The target is a type II toxin-antitoxin system PemK/MazF family toxin from Lactobacillales.

Target sequence: MVYIPKQRDLVWIDFDPSKGKEIKKRRPALVISTNGYNRTTGFCIVSPITSNVVRSNPTYYTLNEELETKGQVAVAQIYTMDYSKEANRNIQYIEQLELEDFLMIQQIEIQIFGFKYM

Starting minibinder sequence: NILEKMKKEASKILDELKKADKSKPPNAGEIAEKYEKILKKVVKKLEKIEPKSKKDKQLKFDVALLLMMSLTAAENVIDDNQ

A model of the two together, with the target as the first chain:
């Protein structure tokens, strides 16, 4: 049975799909797209997680230290990913972000994309 | 001010959905479905409001933000209880 990403899932995923012998850029990421979108399209939308971020940047969100996944979500970096095996992304579930933390990230997303349209 | 009233209503619903998610009562999905219906009605009312002042334009955005967050919370609670 194939893993279907859910909103708020923290996952390992290959951001730089292999073209022969290139070193894959495998990083943790947060699934931000809805469950309905993911299931229906075969794609998910993710933001990468990084360990080295300037703390004064308001578009980065620091994950709770109690999580297995460490670092900050780069909320303004948004990637659409084909999560099928054929896409060679090797998506792997780690854990799910708590709802309250996800809602804080969503607030940042809305301010990045939706503020200018009100 | 209708926008202030909407803001308070949306904020209260968001708090209730966060509580339902955290405490996980057996009827959490039913609670979230009821709030989702209410939130969708508030969205329709908000869409019809044409704010004229800079303050009211900002207030409409604040309400829209709270509604989007509350709908996200409702959908997640519903999905977690299926």
């Amino acid at each position: 049975m194939v893993y279907i990403p859910k909103q708020r899932d923290l996952v390992w995923i290959d951001f730089d799909p292999s073209k022969g012998k290139e070193i894959k850029k495998r990083r943790p990421a947060l699934v931000i797209s809805t469950n309905g979108y993911n299931r229906t399209t075969g794609f998910c939308i993710v933001s990468p997680i990084t360990s080295n971020v300037v703390r004064s940047n308001p578009t980065y969100y620091t994950l709770n230290e109690e999580l297995e996944t460490k670092g900050q979500v780069a909320v303004a970096q948004i990637y659409t990913m084909d999560y099928s095996k054929e896409a060679n992304r090797n998506i792997q579930y780690i854990e799910q972000l708590e709802l309250e933390d996800f809602l804080m990230i969503q607030q940042i997303e809305i301010q990045i994309f939706g503020f200018k349209y009100m | 001010n209708i926008l202030e009233k909407m803001k308070k209503e949306a904020s209260k619903i968001l708090d209730e959905l966060k509580k339902a998610d955290k405490s996980k009562p057996p009827n959490a999905g039913e609670i979230a479905e009821k709030y989702e219906k209410i939130l969708k009605k508030v969205v329709k009312k908000l869409e019809k409001i044409e704010p004229k002042s800079k303050k009211d334009k900002q207030l409409k955005f604040d309400v829209a933000l709270l509604l989007m967050m509350s709908l996200t919370a409702a959908e997640n609670v519903i999905d977690d209880n299926q």

Nothing here is measured experimentally: both the structures and the effects on binding are computational predictions.

## Step 1: E50K, L65F, D80N

The binder is changed by E50K, L65F and D80N, and the predicted result is impaired binding. In the parent, here the starting design, Leu65 on helix 3 rests against target Gln107 and Ile110, Asp80 forms a salt bridge with target Arg8, and the loop residue Glu50 has no lasting contact. The variant cannot be placed reliably on the target. Losing the charge at 80 or adding bulk at 65 could be responsible, but the effects are not separated.

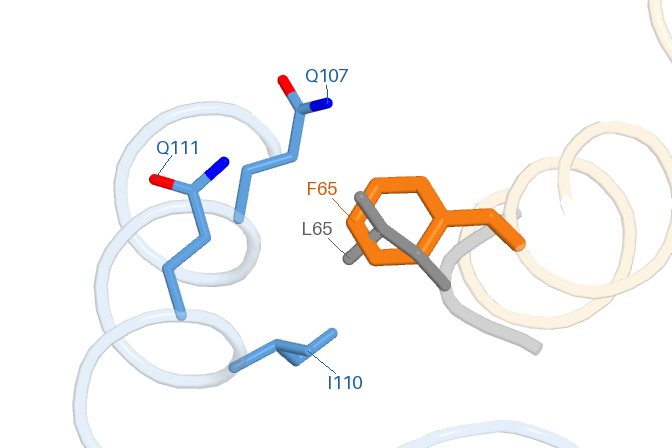
L65F beside target Gln107, Ile110 and Gln111, with the old side chain in gray, the new one in orange and target residues in blue. Each close-up shows one of several predicted models, with close polar atoms joined by dashes; the description keeps to bonds found in a majority of the models.

## Step 2: T72S

T72S — predicted call: worse. Binder Thr72, on helix 3, sits against target Phe102, Leu103 and Gln106 and hydrogen-bonds to Gln106. Serine keeps the hydroxyl but lacks the methyl group, and no dependable binding mode emerges. The methyl probably helps fill this patch or orient the hydroxyl.

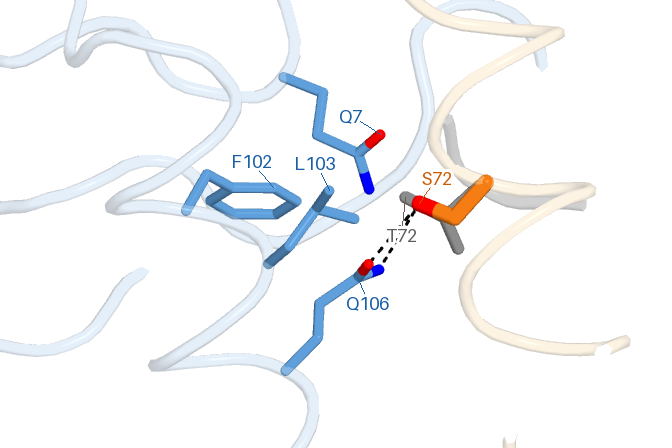
T72S with target Gln7, Phe102, Leu103 and Gln106.

## Step 3: Q58W, N76D, D80Q

Q58W, N76D and D80Q in the binder: predicted to bind far more poorly than the parent. Binder Asn76 hydrogen-bonds to target Gln7 and Arg8 and lies against Arg8 and Leu99. Binder Asp80 pairs with the same arginine, while Gln58 has no stable partner. The variant's placement is uncertain, so disruption of this polar cluster is only a plausible explanation. The starting design remains the parent.

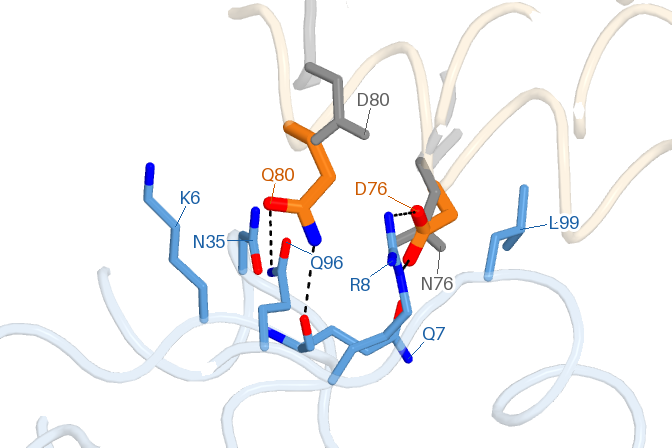
N76D and D80Q among target residues including Gln7, Arg8, Asn35 and Leu99.

## Step 4: K18I, V43K

The binder takes K18I and V43K, and enhanced binding is predicted. Lys18 on helix 1 only grazes target Glu100 and Leu103, whereas Ile18 settles against both. Binder Lys22 also gains a salt bridge to target Glu100, and binder Ala73 now meets target Leu99. Position 43 on helix 2 has no persistent contact before or after. A branched hydrophobic side chain beside target Leu103 seems the likelier source of the gain, though neither mutation is tested alone. Both carry forward.

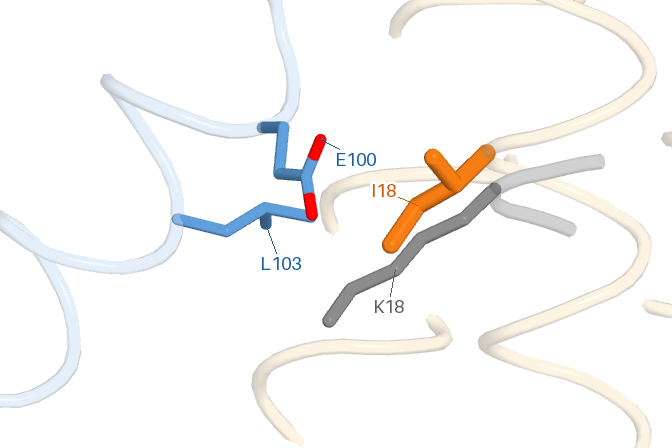
K18I beside target Glu100 and Leu103.

## Step 5: E47D, K60R

E47D with K60R — computed call: no real difference. Binder Glu47 leans on the target's terminal Met118, a contact the shorter Asp47 loses. Binder Lys60 hydrogen-bonds to the backbone of that methionine, which Arg60 merely brushes. These contacts with the target's tail appear to contribute little, and the parent is kept.

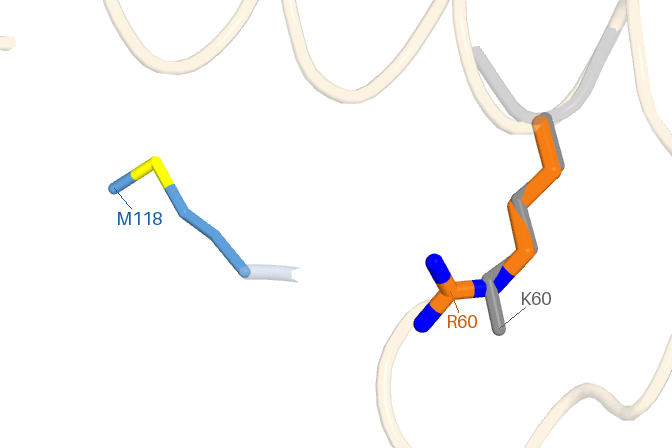
K60R near target Met118.

## Step 6: D21K, T72I

D21K and T72I in the binder: expected to be a far poorer binder than the parent. Binder Asp21 touches target Leu99 and lies near the like-charged Glu98, so lysine might seem a good match, yet the variant finds no convincing position. Isoleucine at binder position 72 cannot make the hydrogen bond to target Gln106. Either mutation, or both, could account for the drop.

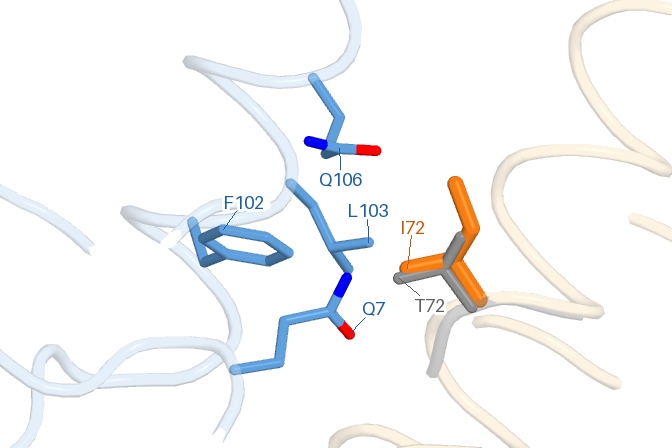
T72I with target Gln7, Phe102, Leu103 and Gln106.

## Step 7: L67Y

The binder is changed by L67Y, with no net effect predicted. Leu67 on helix 3 does not consistently reach the target, and the longer tyrosine only skims target Met118. So light a touch at a chain end presumably buries little surface. The mutation is not retained.

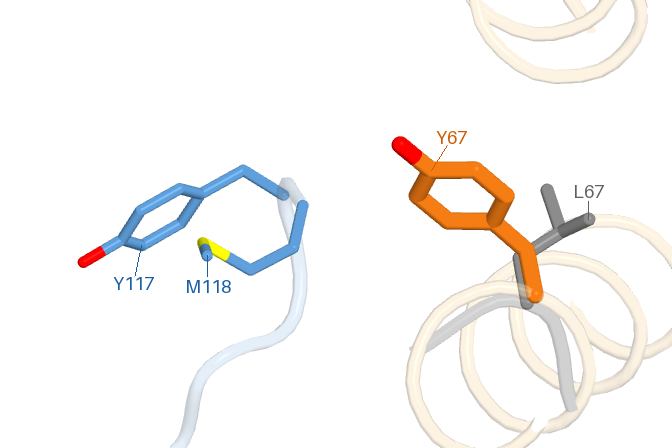
L67Y near target Tyr117 and Met118.

## Step 8: K22E

K22E — predicted call: worse. The salt bridge from binder Lys22 to target Glu100 gives way to neighboring negative charges, whose repulsion is the probable cost. A new contact between binder Lys60 and target Tyr117 does not compensate, and Lys22 stays.

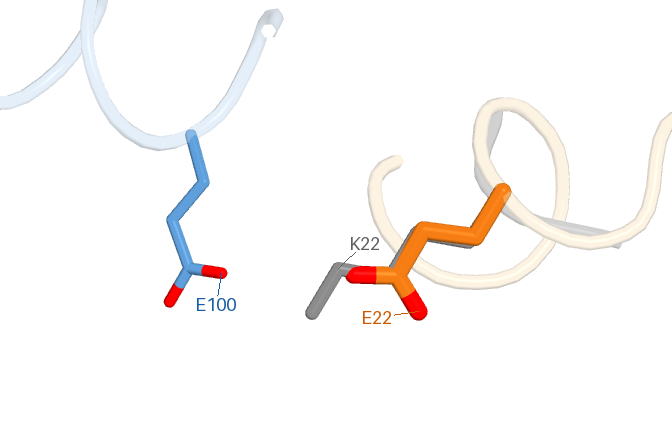
K22E beside target Glu100.

## Step 9: D21L

D21L in the binder: predicted to bind far less well than the parent. Leucine removes the like charge near target Glu98 and could in principle suit target Leu99, but the modelled complex is no longer well defined. The parent's contacts do not explain so large a loss. Still, this single mutation shows that binder position 21 is sensitive in its own right.

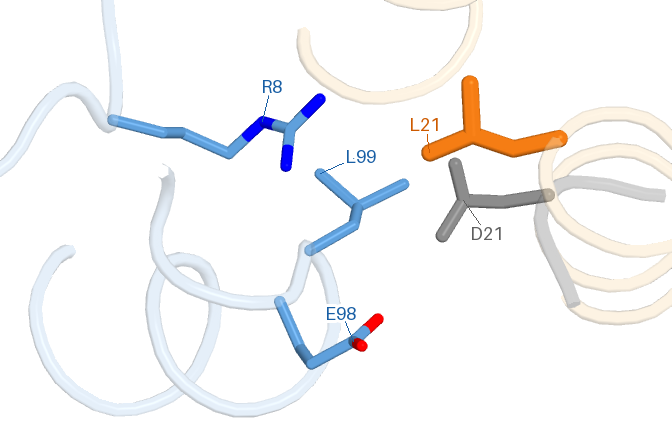
D21L with target Arg8, Glu98 and Leu99.

## Step 10: L65F, T72I, A73V

The binder receives L65F, T72I and A73V, and a large impairment is predicted. All three positions face the same target helix: Leu65 meets its Gln107 and Ile110, Thr72 its Phe102, Leu103 and Gln106, and Ala73 its Leu99 and Leu103. Each replacement is bulkier, and Ile72 also lacks a hydroxyl. Crowding and a lost hydrogen bond are reasonable guesses, but the variant's placement is too uncertain to confirm them. The step 4 design remains the parent.

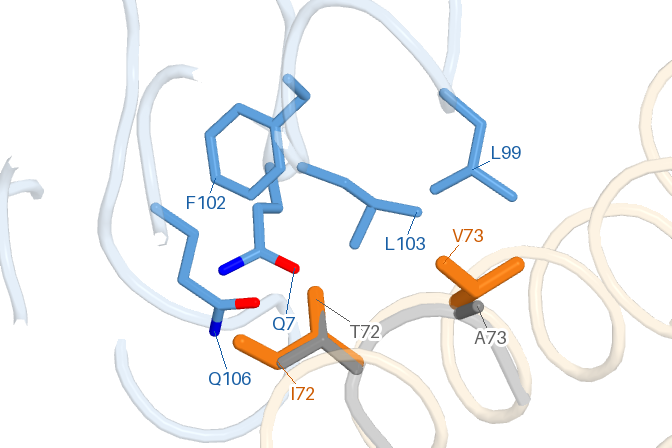
T72I and A73V, overlaid on the earlier design's pose, with target Gln7, Leu99, Phe102, Leu103 and Gln106.

## Step 11: E47I, F61W, A64N

E47I, F61W and A64N — computed call: better. Binder Phe61 hardly reaches target Phe115, while Trp61 lies against target Ile110, Phe115 and Lys116. Binder Asn64 keeps alanine's contact with target Tyr117 and adds hydrogen bonds to the target backbone at Lys116 and Met118, a natural role for an amide beside a loop. Binder Ile47 loses touch with Met118, which binder Leu71 now contacts. No one mutation can be credited, and all three enter the new parent.

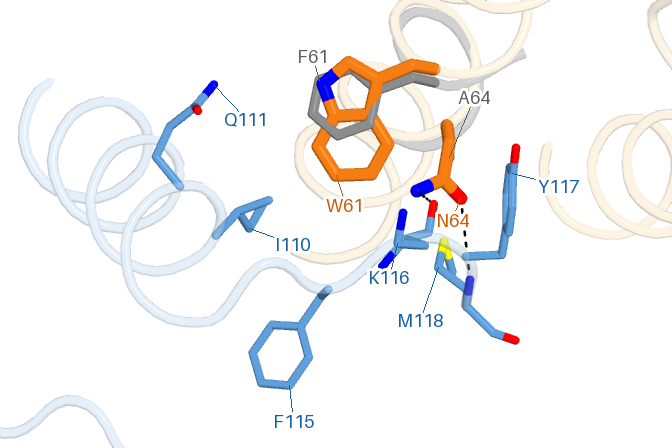
F61W and A64N with target Ile110, Gln111 and Phe115 through Met118.

## Step 12: W61E

W61E in the binder: predicted to be a better binder than the parent. The tryptophan's packing against target Ile110, Phe115 and Lys116 disappears, leaving Glu61 in glancing contact with target Tyr117. Binder Asn64 also loses its hydrogen bond to the backbone of target Met118. The contacts do not account for the gain, but the large ring is evidently dispensable. Glu61 carries forward.

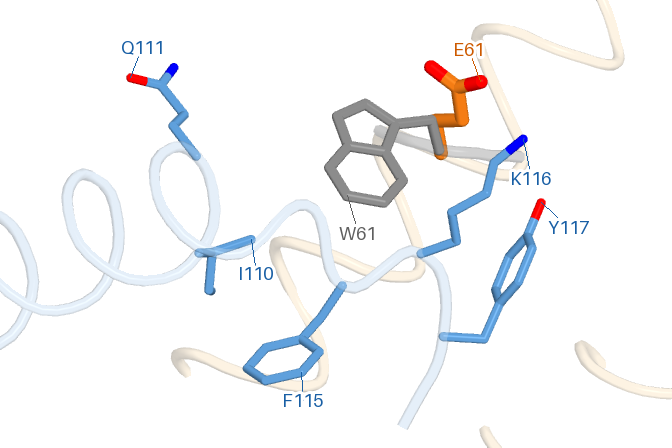
W61E with target Ile110, Gln111, Phe115, Lys116 and Tyr117.

## Step 13: K60Y, A73E

The binder is changed by K60Y and A73E, and predicted binding stays about level. Tyr60 loses lysine's contact with target Tyr117, while Glu73 stays against target Leu99 and adds a salt bridge to target Arg8. Binder Leu14 and Ile18 gain contacts with target Leu103 and Leu99, respectively, and a backbone hydrogen bond links binder Asn76 to target Asn35. However, binder Thr72 loses its packing against target Phe102 and Leu103 and its hydrogen bond to Gln106. Gains and losses seem to cancel, and the parent stands.

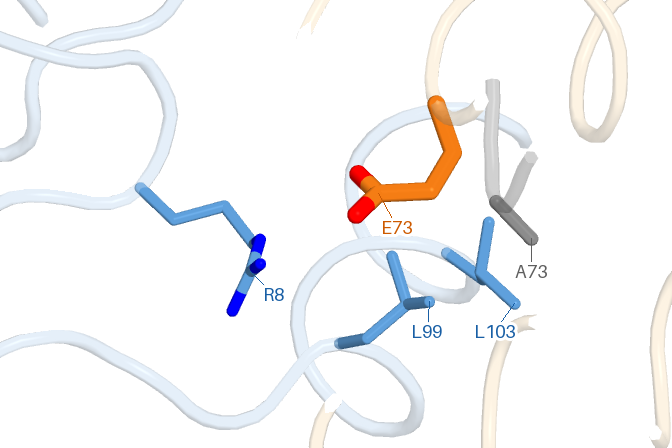
A73E with target Arg8, Leu99 and Leu103.

## Step 14: D79N

D79N — predicted call: no appreciable difference. Binder Asp79 hydrogen-bonds to target Asn35, whereas Asn79 makes only faint contact. This bond near the end of helix 3 appears to matter little. The parent keeps Asp79.

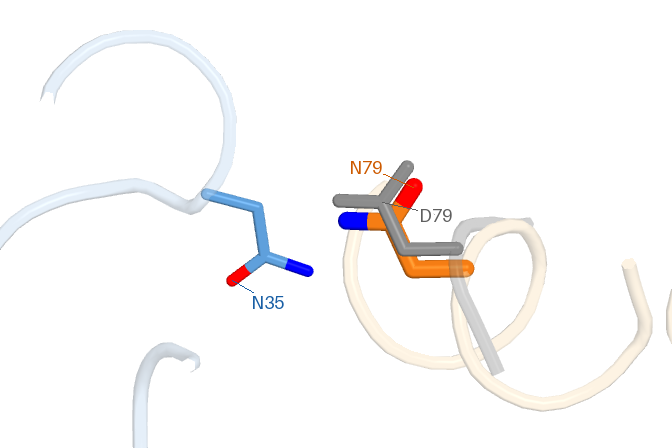
D79N beside target Asn35.

## Step 15: K22H, M68W, N76Q

K22H, M68W and N76Q in the binder: expected to bind much more poorly than the parent. His22 loses the salt bridge to target Glu100. Trp68 extends methionine's contact with target Ile110 to Gln106, Phe115 and Met118, and Gln76 keeps asparagine's contacts with target Gln7, Arg8 and Leu99. A cost from the lost salt bridge would fit step 8, though the larger side chains may also strain the fit. None is kept.

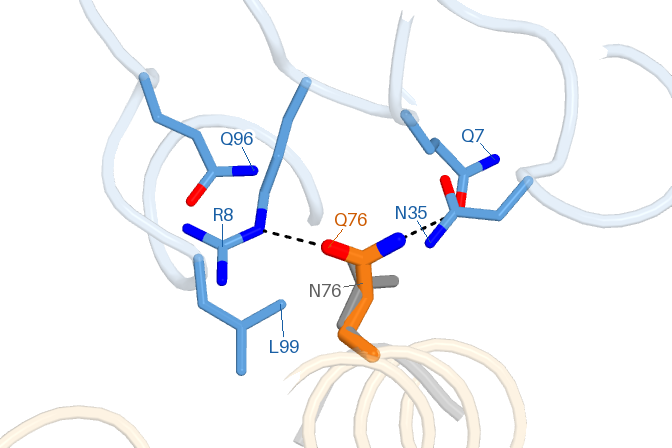
N76Q with target Gln7, Arg8, Asn35, Gln96 and Leu99.

## Step 16: N76D

The binder takes N76D alone, and weaker binding is predicted. Asp76 forms a salt bridge with target Arg8 and still touches Leu99, but the amide's hydrogen bonds to target Gln7 and Arg8 are gone. Asparagine can both donate and accept hydrogen bonds, which may suit this site better than another negative charge near binder Asp80. Asn76 stays.

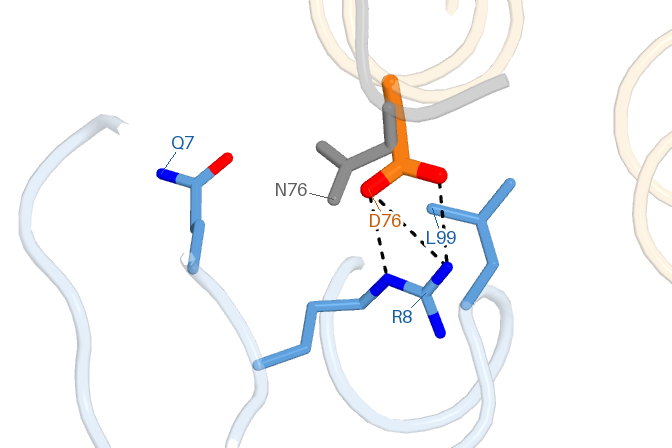
N76D with target Gln7, Arg8 and Leu99.

## Step 17: N64R, M69W

N64R with M69W — computed call: far worse. Binder Arg64 trades contact with target Tyr117 for packing against Met118 and a hydrogen bond to the Lys116 backbone. Binder Met69 rests on target Leu103, but Trp69 meets target Gln107 instead. The rigid ring may not fit where flexible methionine does, although the arginine could share the blame.

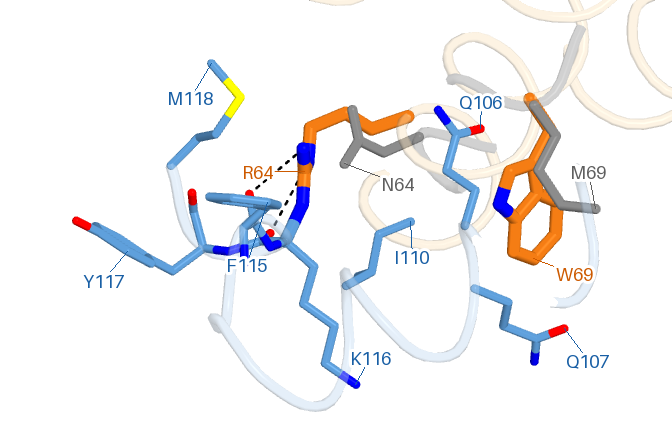
M69W and N64R with target Gln106, Gln107, Ile110 and Phe115 through Met118.

## Step 18: K22L, K60H

K22L and K60H in the binder: predicted to be a poorer binder than the parent. Leu22 gives up the salt bridge to target Glu100 and finds no stable replacement, while His60 preserves lysine's contact with target Tyr117. The lost charge pair is the likelier cause, consistent with the other replacements of Lys22. The parent is unchanged.

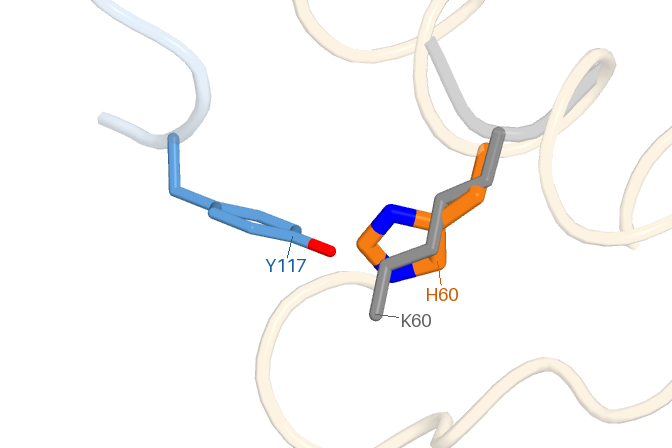
K60H beside target Tyr117.

## The resulting design

The best design is the one from step 12, which differs from the start by K18I, V43K, E47I, F61E and A64N. It is predicted to bind far better than the starting design, with moderate confidence in the modelled interface. In this model, binder Lys43 touches target Met118, and binder Asp21 forms a salt bridge with target Arg8, a possible clue to the sensitivity of position 21.

Final sequence: NILEKMKKEASKILDELIKADKSKPPNAGEIAEKYEKILKKVKKKLIKIEPKSKKDKQLKEDVNLLLMMSLTAAENVIDDNQ

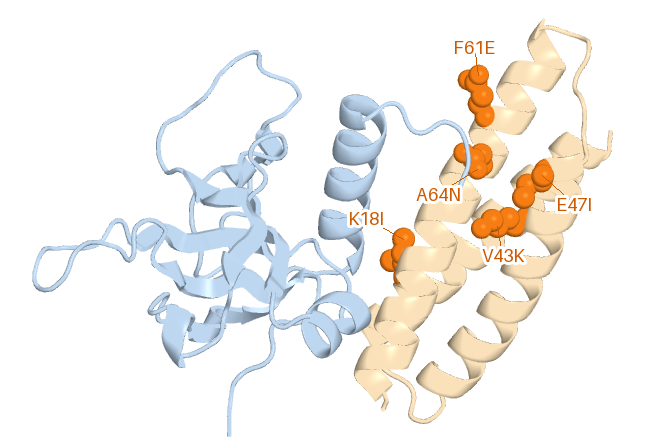
The whole final complex, with the target in pale blue, the binder in pale orange and side chains that differ from the start as orange spheres.

## What this target wants

The predictions favor modestly sized, mostly hydrophobic side chains along the target helix from Leu99 to Ile110. The binder supplies Ile18 from helix 1 and Leu65, Met68, Met69, Thr72 and Ala73 from helix 3. Threonine appears to suit position 72 because it combines packing with a hydrogen bond to target Gln106. Variants with serine or isoleucine there fare worse, as do those with aromatic rings at 65, 68 or 69, although only the serine is tested alone.

Around this patch, the predictions favor specific polar partners on the binder: Lys22 for target Glu100, Asp21 and Asp80 for target Arg8, and the neutral amide of Asn76 for target Gln7 and Arg8. Removing those charges or making position 76 acidic is best avoided, with the evidence for Asp80 coming only from combined mutations.

Binder positions 47, 60 and 67, near the target's tail, and 79, near target Asn35, are more tolerant. Asn64 arrives as part of a favorable combination, and at binder position 61 glutamate is preferred to tryptophan despite touching less of the target. Extra bulk or contact alone is a poor guide to predicted binding here.